Interviewer: The target is bacterial nitric oxide synthase: MIKVLFGTESGNSEMAADDIAQYIRDNGESAQVIPMEDCDVSDLAATGFAIVITSTYGEGELPETTKPFHDALAEIRPDLSALKFAAFGLGDSTYETYGNGIDVVSGLLRNLGAQQIGDTGRHDAAKGLALSQVAVDWVSKYLPELGRRAA

The starting minibinder is: MPEGYMEQLEEYEEYTEELALRQIAALERLLARRIAKGGPERHIARARRKLDEARQKYAEWLRSQ

Predicted starting complex, target first:
């Protein structure tokens, strides 16, 4: 079971999470899409494998759905050394703070012991590429590693 | 303007009926979560505004077809 956690302000990160989860299911793995604000961070380590998806809000701030997740992680500081994750960010490269939201979240996860799989994926609104295609192409590179890690 | 910066992602792909309906559904779920959590009221109002904007955009797109 791969948890696909999203944080969104306009729905776009949820749509990306749905597309990624569907790709995972089409390739024979289980996936569950969960709003970050509904994720109990104390249980996150037991997940084993997660995908975290968030946009950047305003001048580099976290979306409303993302902020409670980040703040709970920062306050509770669970031991995430058994967690592996991949990170995908939505943003617009015309802003100096492009992609800051996903970088803040992924950095905190690593600080708590989680292992990041692969490179951070990024959709850039300034390039005009389809979000679904960018997100699915990105996850296809790392899916075998995410779904099968026991070491 | 602040509203223009809300996810750094305003227009990311070609607008189609399928995309519009997915956006509206995602925003409906977001609004429902804000209401279920009991606010704050400004978060409910923001989610409602985004949903209204998405619905208006879809209605305008339909008229242009």
């Amino acid at each position: 079971m791969i948890k696909v956690l999203f944080g969104t302000e306009s729905g776009n990160s949820e749509m990306a999470a749905d597309d990624i989860a569907q790709y995972i299911r089409d390739n024979g793995e289980s996936a569950q899409v969960i709003p970050m604000e509904d994720c109990d961070v104390s249980d996150l380590a037991a997940t084993g494998f997660a995908i975290v998806i968030t946009s950047t809000y305003g001048e580099g701030e976290l979306p409303e759905t993302t902020k409670p997740f980040h703040d709970a992680l920062a306050e509770i500081r669970p031991d995430l050394s058994a967690l592996k994750f991949a990170a995908f960010g939505l943003g617009d490269s015309t802003y100096e703070t492009y992609g800051n939201g996903i970088d803040v979240v992924s950095g905190l996860l690593r600080n708590l012991g989680a292992q990041q799989i692969g490179d951070t994926g990024r959709h850039d609104a300034a390039k005009g590429l389809a979000l679904s295609q960018v997100a699915v192409d990105w996850v296809s590179k790392y899916l075998p590693e995410l779904g099968r890690r026991a070491a | 303007m602040p509203e223009g910066y809300m996810e750094q992602l305003e227009e990311y792909e070609e607008y189609t009926e399928e995309l519009a309906l997915r956006q509206i559904a995602a925003l409906e779920r977001l609004l429902a979560r804000r209401i279920a959590k009991g606010g704050p009221e400004r978060h409910i109002a923001r989610a409602r505004r985004k949903l209204d904007e998405a619905r208006q955009k879809y209605a305008e797109w339909l008229r242009s077809q």

Designer: Every structure and binding outcome here is a computational prediction, not a measurement.

Interviewer: Binder Gln23, in the first helix, rests against target Met15. Evaluate Gln23Ile: better binder, worse, or equivalent?

Designer: Equivalent, by prediction, so the starting design remains the incumbent. Isoleucine keeps the Met15 contact, suggesting that the amide is dispensable.

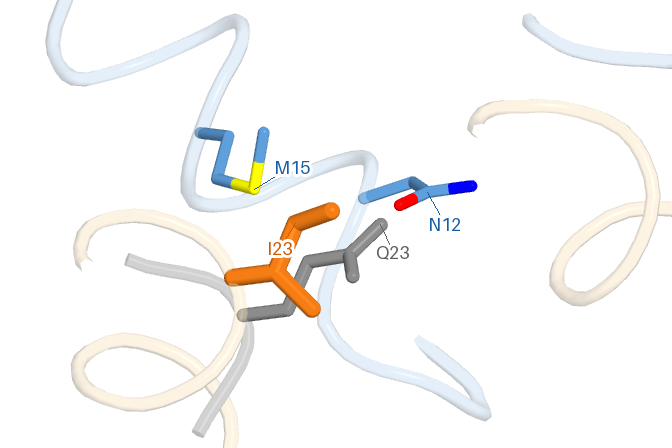
Gln23Ile near target Asn12 and Met15, with the old side chain gray, the new one orange and target residues blue. Only one of the repeated predictions is pictured each time, with dashes for its possible hydrogen bonds; a bond that most other predictions lack is treated as absent in the text.

Interviewer: Does Gln23Val, at that same Met15 contact, leave binding better or worse?

Designer: Neither; predicted binding is about equal, and glutamine stays. Valine also reaches Met15, so modest nonpolar contact apparently suffices.

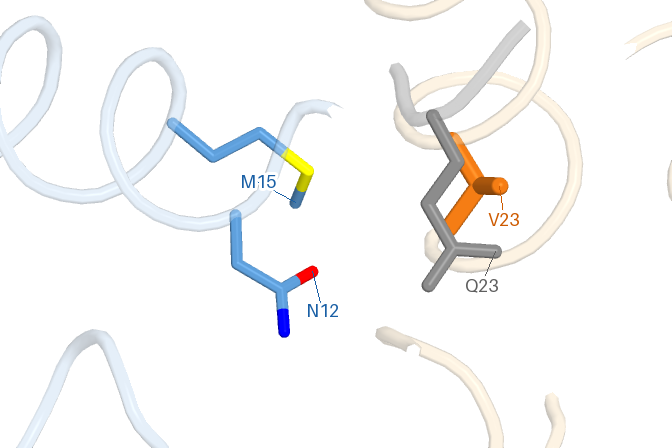
Gln23Val beside target Asn12 and Met15.

Interviewer: Binder Arg34, in the first helix, forms a salt bridge with target Glu37. Classify binding after Arg34Pro: increased, decreased, or unchanged?

Designer: Decreased, in the prediction. Proline makes no lasting target contact and, lacking a backbone amide hydrogen, may also unsettle the helix.

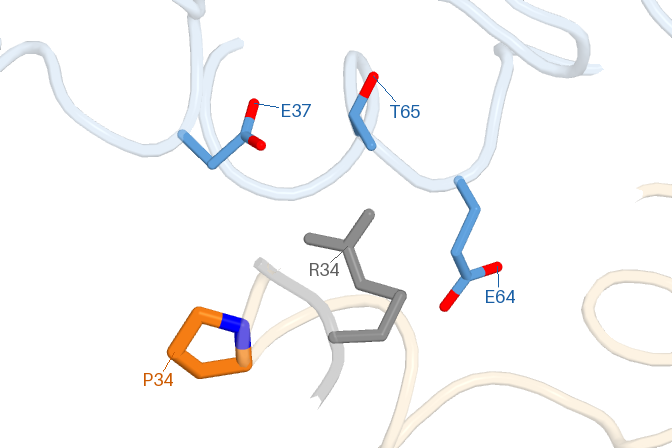
Arg34Pro with target Glu37, Glu64 and Thr65.

Interviewer: Binder Arg22 pairs with target Asp19, lies against Met15 and hydrogen-bonds to its backbone. Is Arg22Glu better, worse, or equivalent?

Designer: A far worse predicted binder. The mutant cannot be placed reliably, but glutamate would plausibly be repelled by target Asp18 and Asp19.

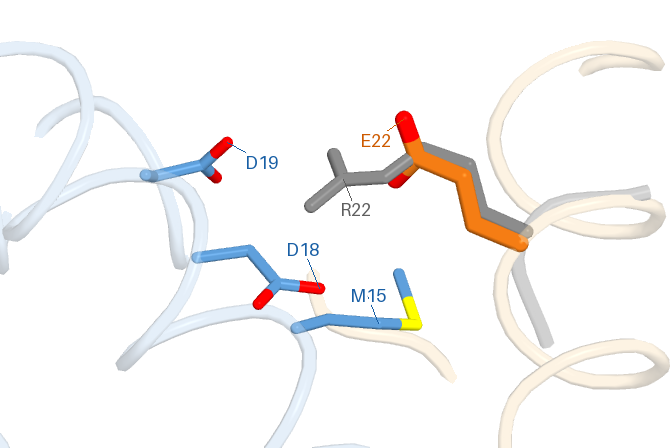
Arg22Glu overlaid on the incumbent's pose, near target Met15, Asp18 and Asp19.

Interviewer: Binder Gly39, in the loop between the helices, has no stable target contact. Does Gly39Arg leave binding better or worse?

Designer: Far better, by prediction, and it becomes the incumbent. Arginine forms salt bridges with target Glu37 and Glu64 and leans on the latter. Its length and charge probably suit this acidic patch.

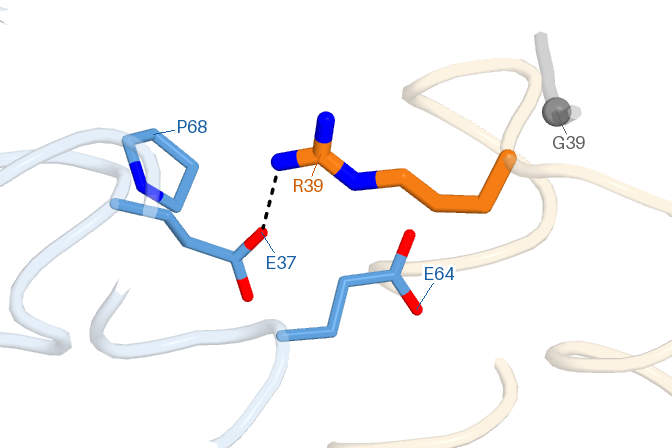
Gly39Arg with target Glu37, Glu64 and Pro68.

Interviewer: Binder Arg29, in the first helix, pairs with target Glu14. Classify the effect of Arg29Leu.

Designer: Predicted binding is greatly decreased. No dependable pose emerges, though losing the charge pair is a likely cause.

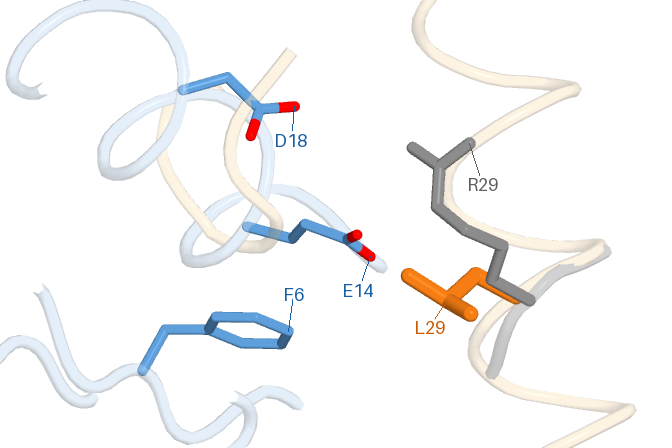
Arg29Leu overlaid on the incumbent's pose, near target Phe6, Glu14 and Asp18.

Interviewer: Binder Glu10, in the N-terminal loop, has no consistent target partner. Evaluate Glu10Ile.

Designer: Equivalent as modelled, so it is not kept. Isoleucine meets target Leu90 and His123, and binder Tyr5 settles against target Gly58, but these contacts bring no evident benefit.

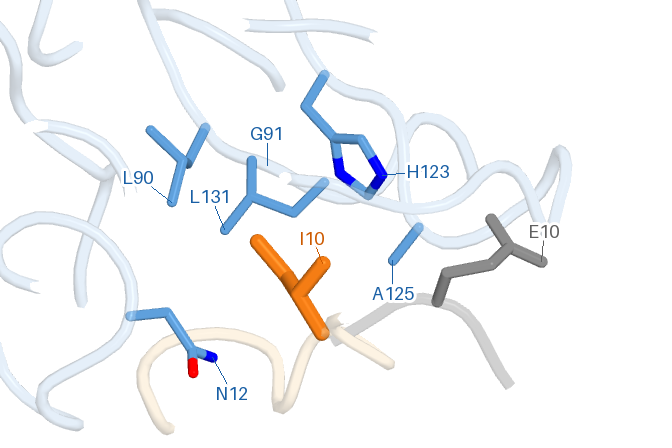
Glu10Ile near target Leu90 and His123, with the old binder overlaid on the new pose.

Interviewer: In that loop, binder Tyr5 only grazes target Tyr57 and Gly58. Is binding better or worse with Tyr5Gln?

Designer: Better, in the prediction, and the change joins Gly39Arg in the incumbent. Glutamine nestles against target Thr56 and Tyr95 and hydrogen-bonds to Thr97 and the backbones of Thr97 and Gly99, while its own backbone bonds to that of Gly58. A slimmer polar side chain probably fits these loops better than a ring.

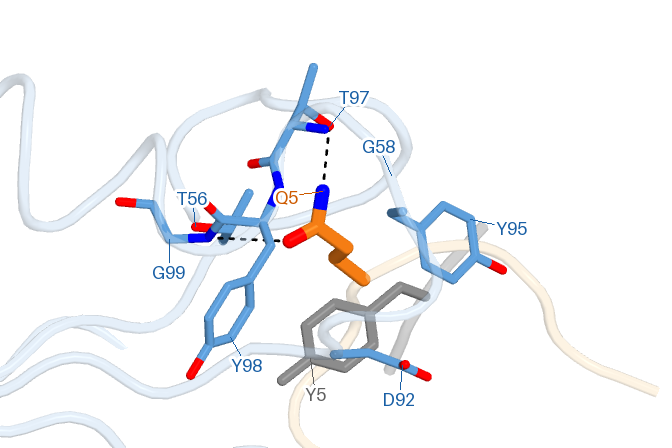
Tyr5Gln among target Thr56, Gly58, Tyr95, Thr97 and Gly99.

Interviewer: Binder Arg33 lies across target Phe6 and Pro35 and pairs with Glu37. Does Arg33Phe increase binding, decrease it, or leave it unchanged?

Designer: It sharply decreases predicted binding. The ring sits against target Glu37 and Asp38 without balancing their charge. Binder Ala26, Arg34 and Lys37 also lose contacts, which apparently outweighs gains in the N-terminal loop.

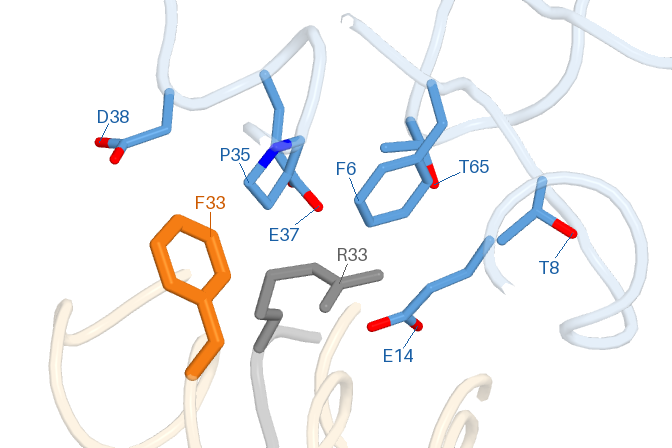
Arg33Phe with target Phe6, Pro35, Glu37 and Asp38.

Interviewer: Binder Leu27, in the first helix, touches target Ser10. Evaluate Leu27His.

Designer: A far worse binder, as computed. Histidine keeps that contact and adds a hydrogen bond to the serine's backbone. Binder Arg29 and Leu30 gain contacts, while Arg46 stops resting on target Tyr57. These shifts do not readily explain so large a drop.

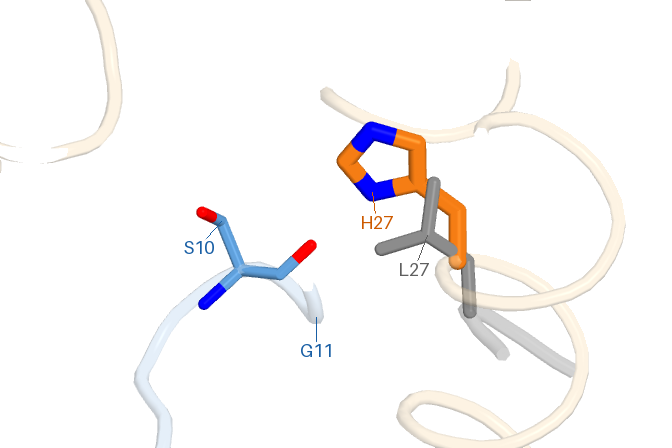
Leu27His beside target Ser10 and Gly11.

Interviewer: Binder Arg34 now pairs with target Glu9. Does Arg34Lys leave binding better or worse?

Designer: Neither; predicted binding is similar, and arginine stays. Lysine pairs with target Glu64 instead, amid other contact gains and losses. Either positive side chain seems able to find an acidic partner here.

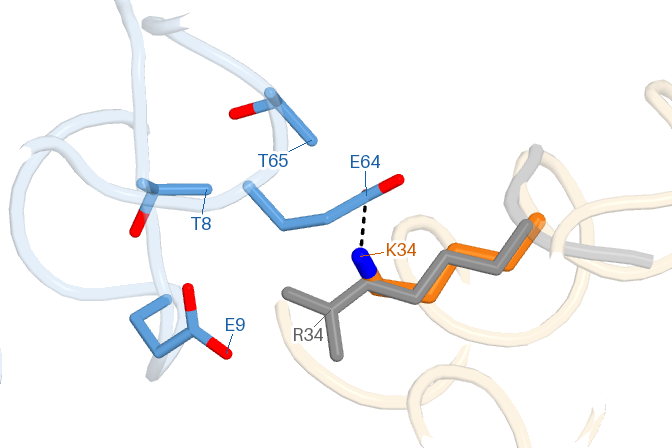
Arg34Lys with target Glu9 and Glu64.

Interviewer: Binder loop residue Glu11 just brushes target Ala125. Classify the effect of Glu11Arg.

Designer: Predicted binding is essentially unchanged, so the incumbent stands. Arginine finds no lasting partner, which may be why reversing the charge matters little.

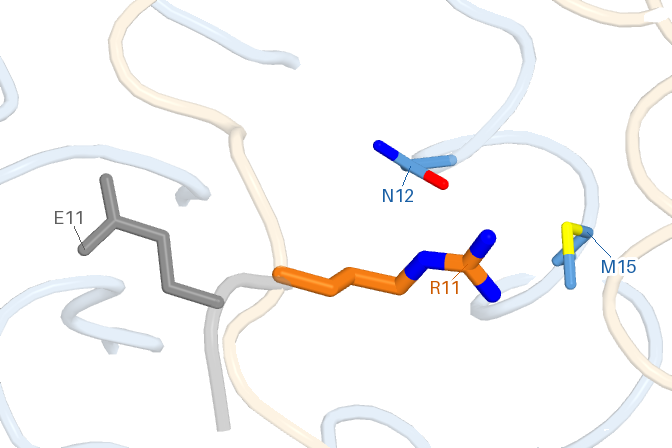
Glu11Arg near target Asn12 and Met15, with the old binder overlaid on the new pose.

Interviewer: Binder Arg46, in the second helix, pairs with target Glu9 and both touches and hydrogen-bonds to Tyr57. Is Arg46Lys better, worse, or equivalent?

Designer: Worse, by prediction. Lysine preserves the Tyr57 interactions but loses the salt bridge, although binder Lys50 now touches target Glu9. Arginine's broader charged group probably serves both partners more easily.

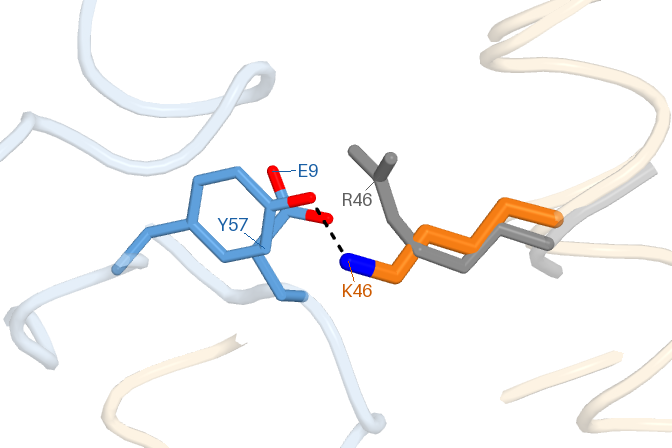
Arg46Lys with target Glu9 and Tyr57.

Interviewer: Binder Lys37, in the first helix, rests on target Glu37 and pairs with Asp38. Is binding better or worse with Lys37Met?

Designer: Far worse, as modelled. Methionine still touches Glu37 but cannot form the salt bridge, and binder Arg39 no longer leans on target Glu64. Similar length apparently cannot replace charge.

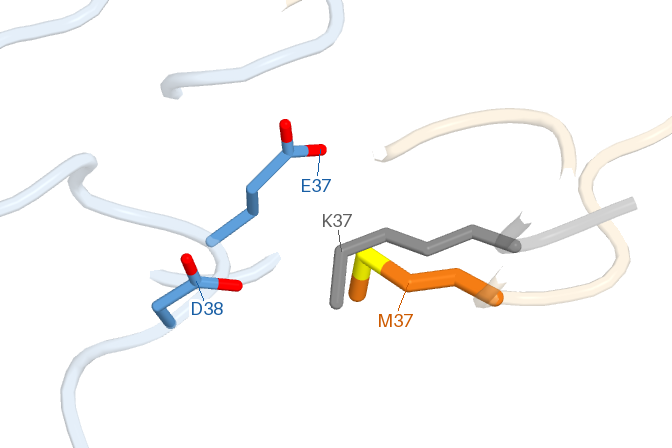
Lys37Met beside target Glu37 and Asp38.

Interviewer: Returning to binder Arg29 and its salt bridge with target Glu14, classify Arg29His.

Designer: Predicted binding is greatly decreased, with no trustworthy pose. Histidine is shorter and mostly neutral, so, like leucine, it probably cannot sustain that pairing.

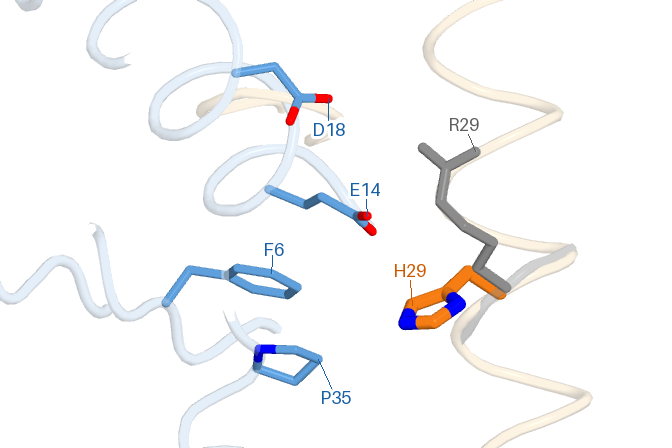
Arg29His overlaid on the incumbent's pose, near target Phe6, Glu14, Asp18 and Pro35.

Interviewer: Binder Glu10 now lies against target Leu131. Evaluate Glu10Ser.

Designer: A better predicted binder, and the new incumbent. Serine hydrogen-bonds to the backbone of target Lys127 and touches Gly128, while binder Gln5, Glu7 and Leu9 gain contacts. A small polar residue may let the loop seat more closely.

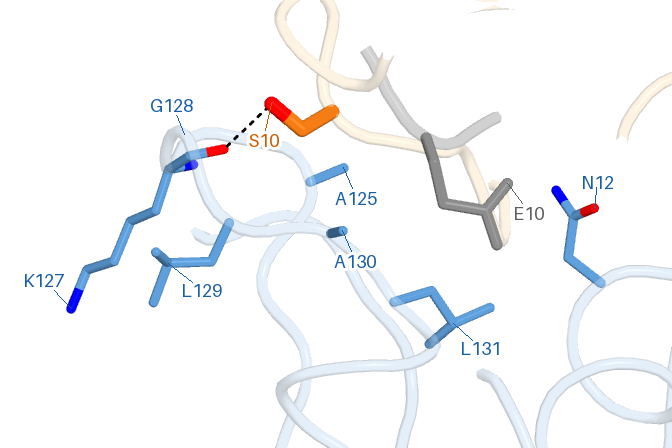
Glu10Ser near target Lys127, Gly128 and Leu131.

Interviewer: Which design is best overall?

Designer: The one carrying Tyr5Gln, Glu10Ser and Gly39Arg, predicted to bind far better than the start: MPEGQMEQLSEYEEYTEELALRQIAALERLLARRIAKGRPERHIARARRKLDEARQKYAEWLRSQ

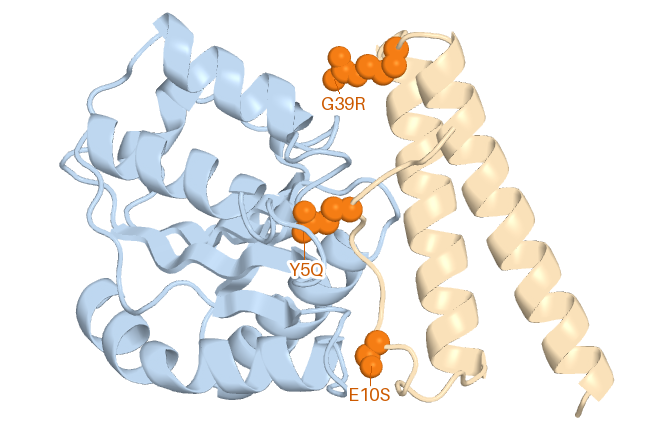
The final complex, with the target pale blue, the binder pale orange and the changed side chains as orange spheres.

Interviewer: What does this target want from a binder?

Designer: The predictions favor long, positive side chains facing its acidic surface: binder Arg22 at target Asp19, Arg29 at Glu14, Arg33 and Arg39 at Glu37, Lys37 at Asp38, and Arg46 at Glu9. Binder position 34 accepts lysine, whereas 46 prefers arginine.

In the binder's N-terminal loop, they favor neutral polar residues that bond to target backbone: glutamine at 5 and serine at 10. Binder Glu7 is also modelled in a hydrogen-bond network along target Thr8 through Ser13, though no mutant tests it. Binder positions 11 and 23 tolerate the changes tried.

They argue against proline at binder position 34, histidine in place of Leu27, and removing or reversing the positive charges that meet the target's acids.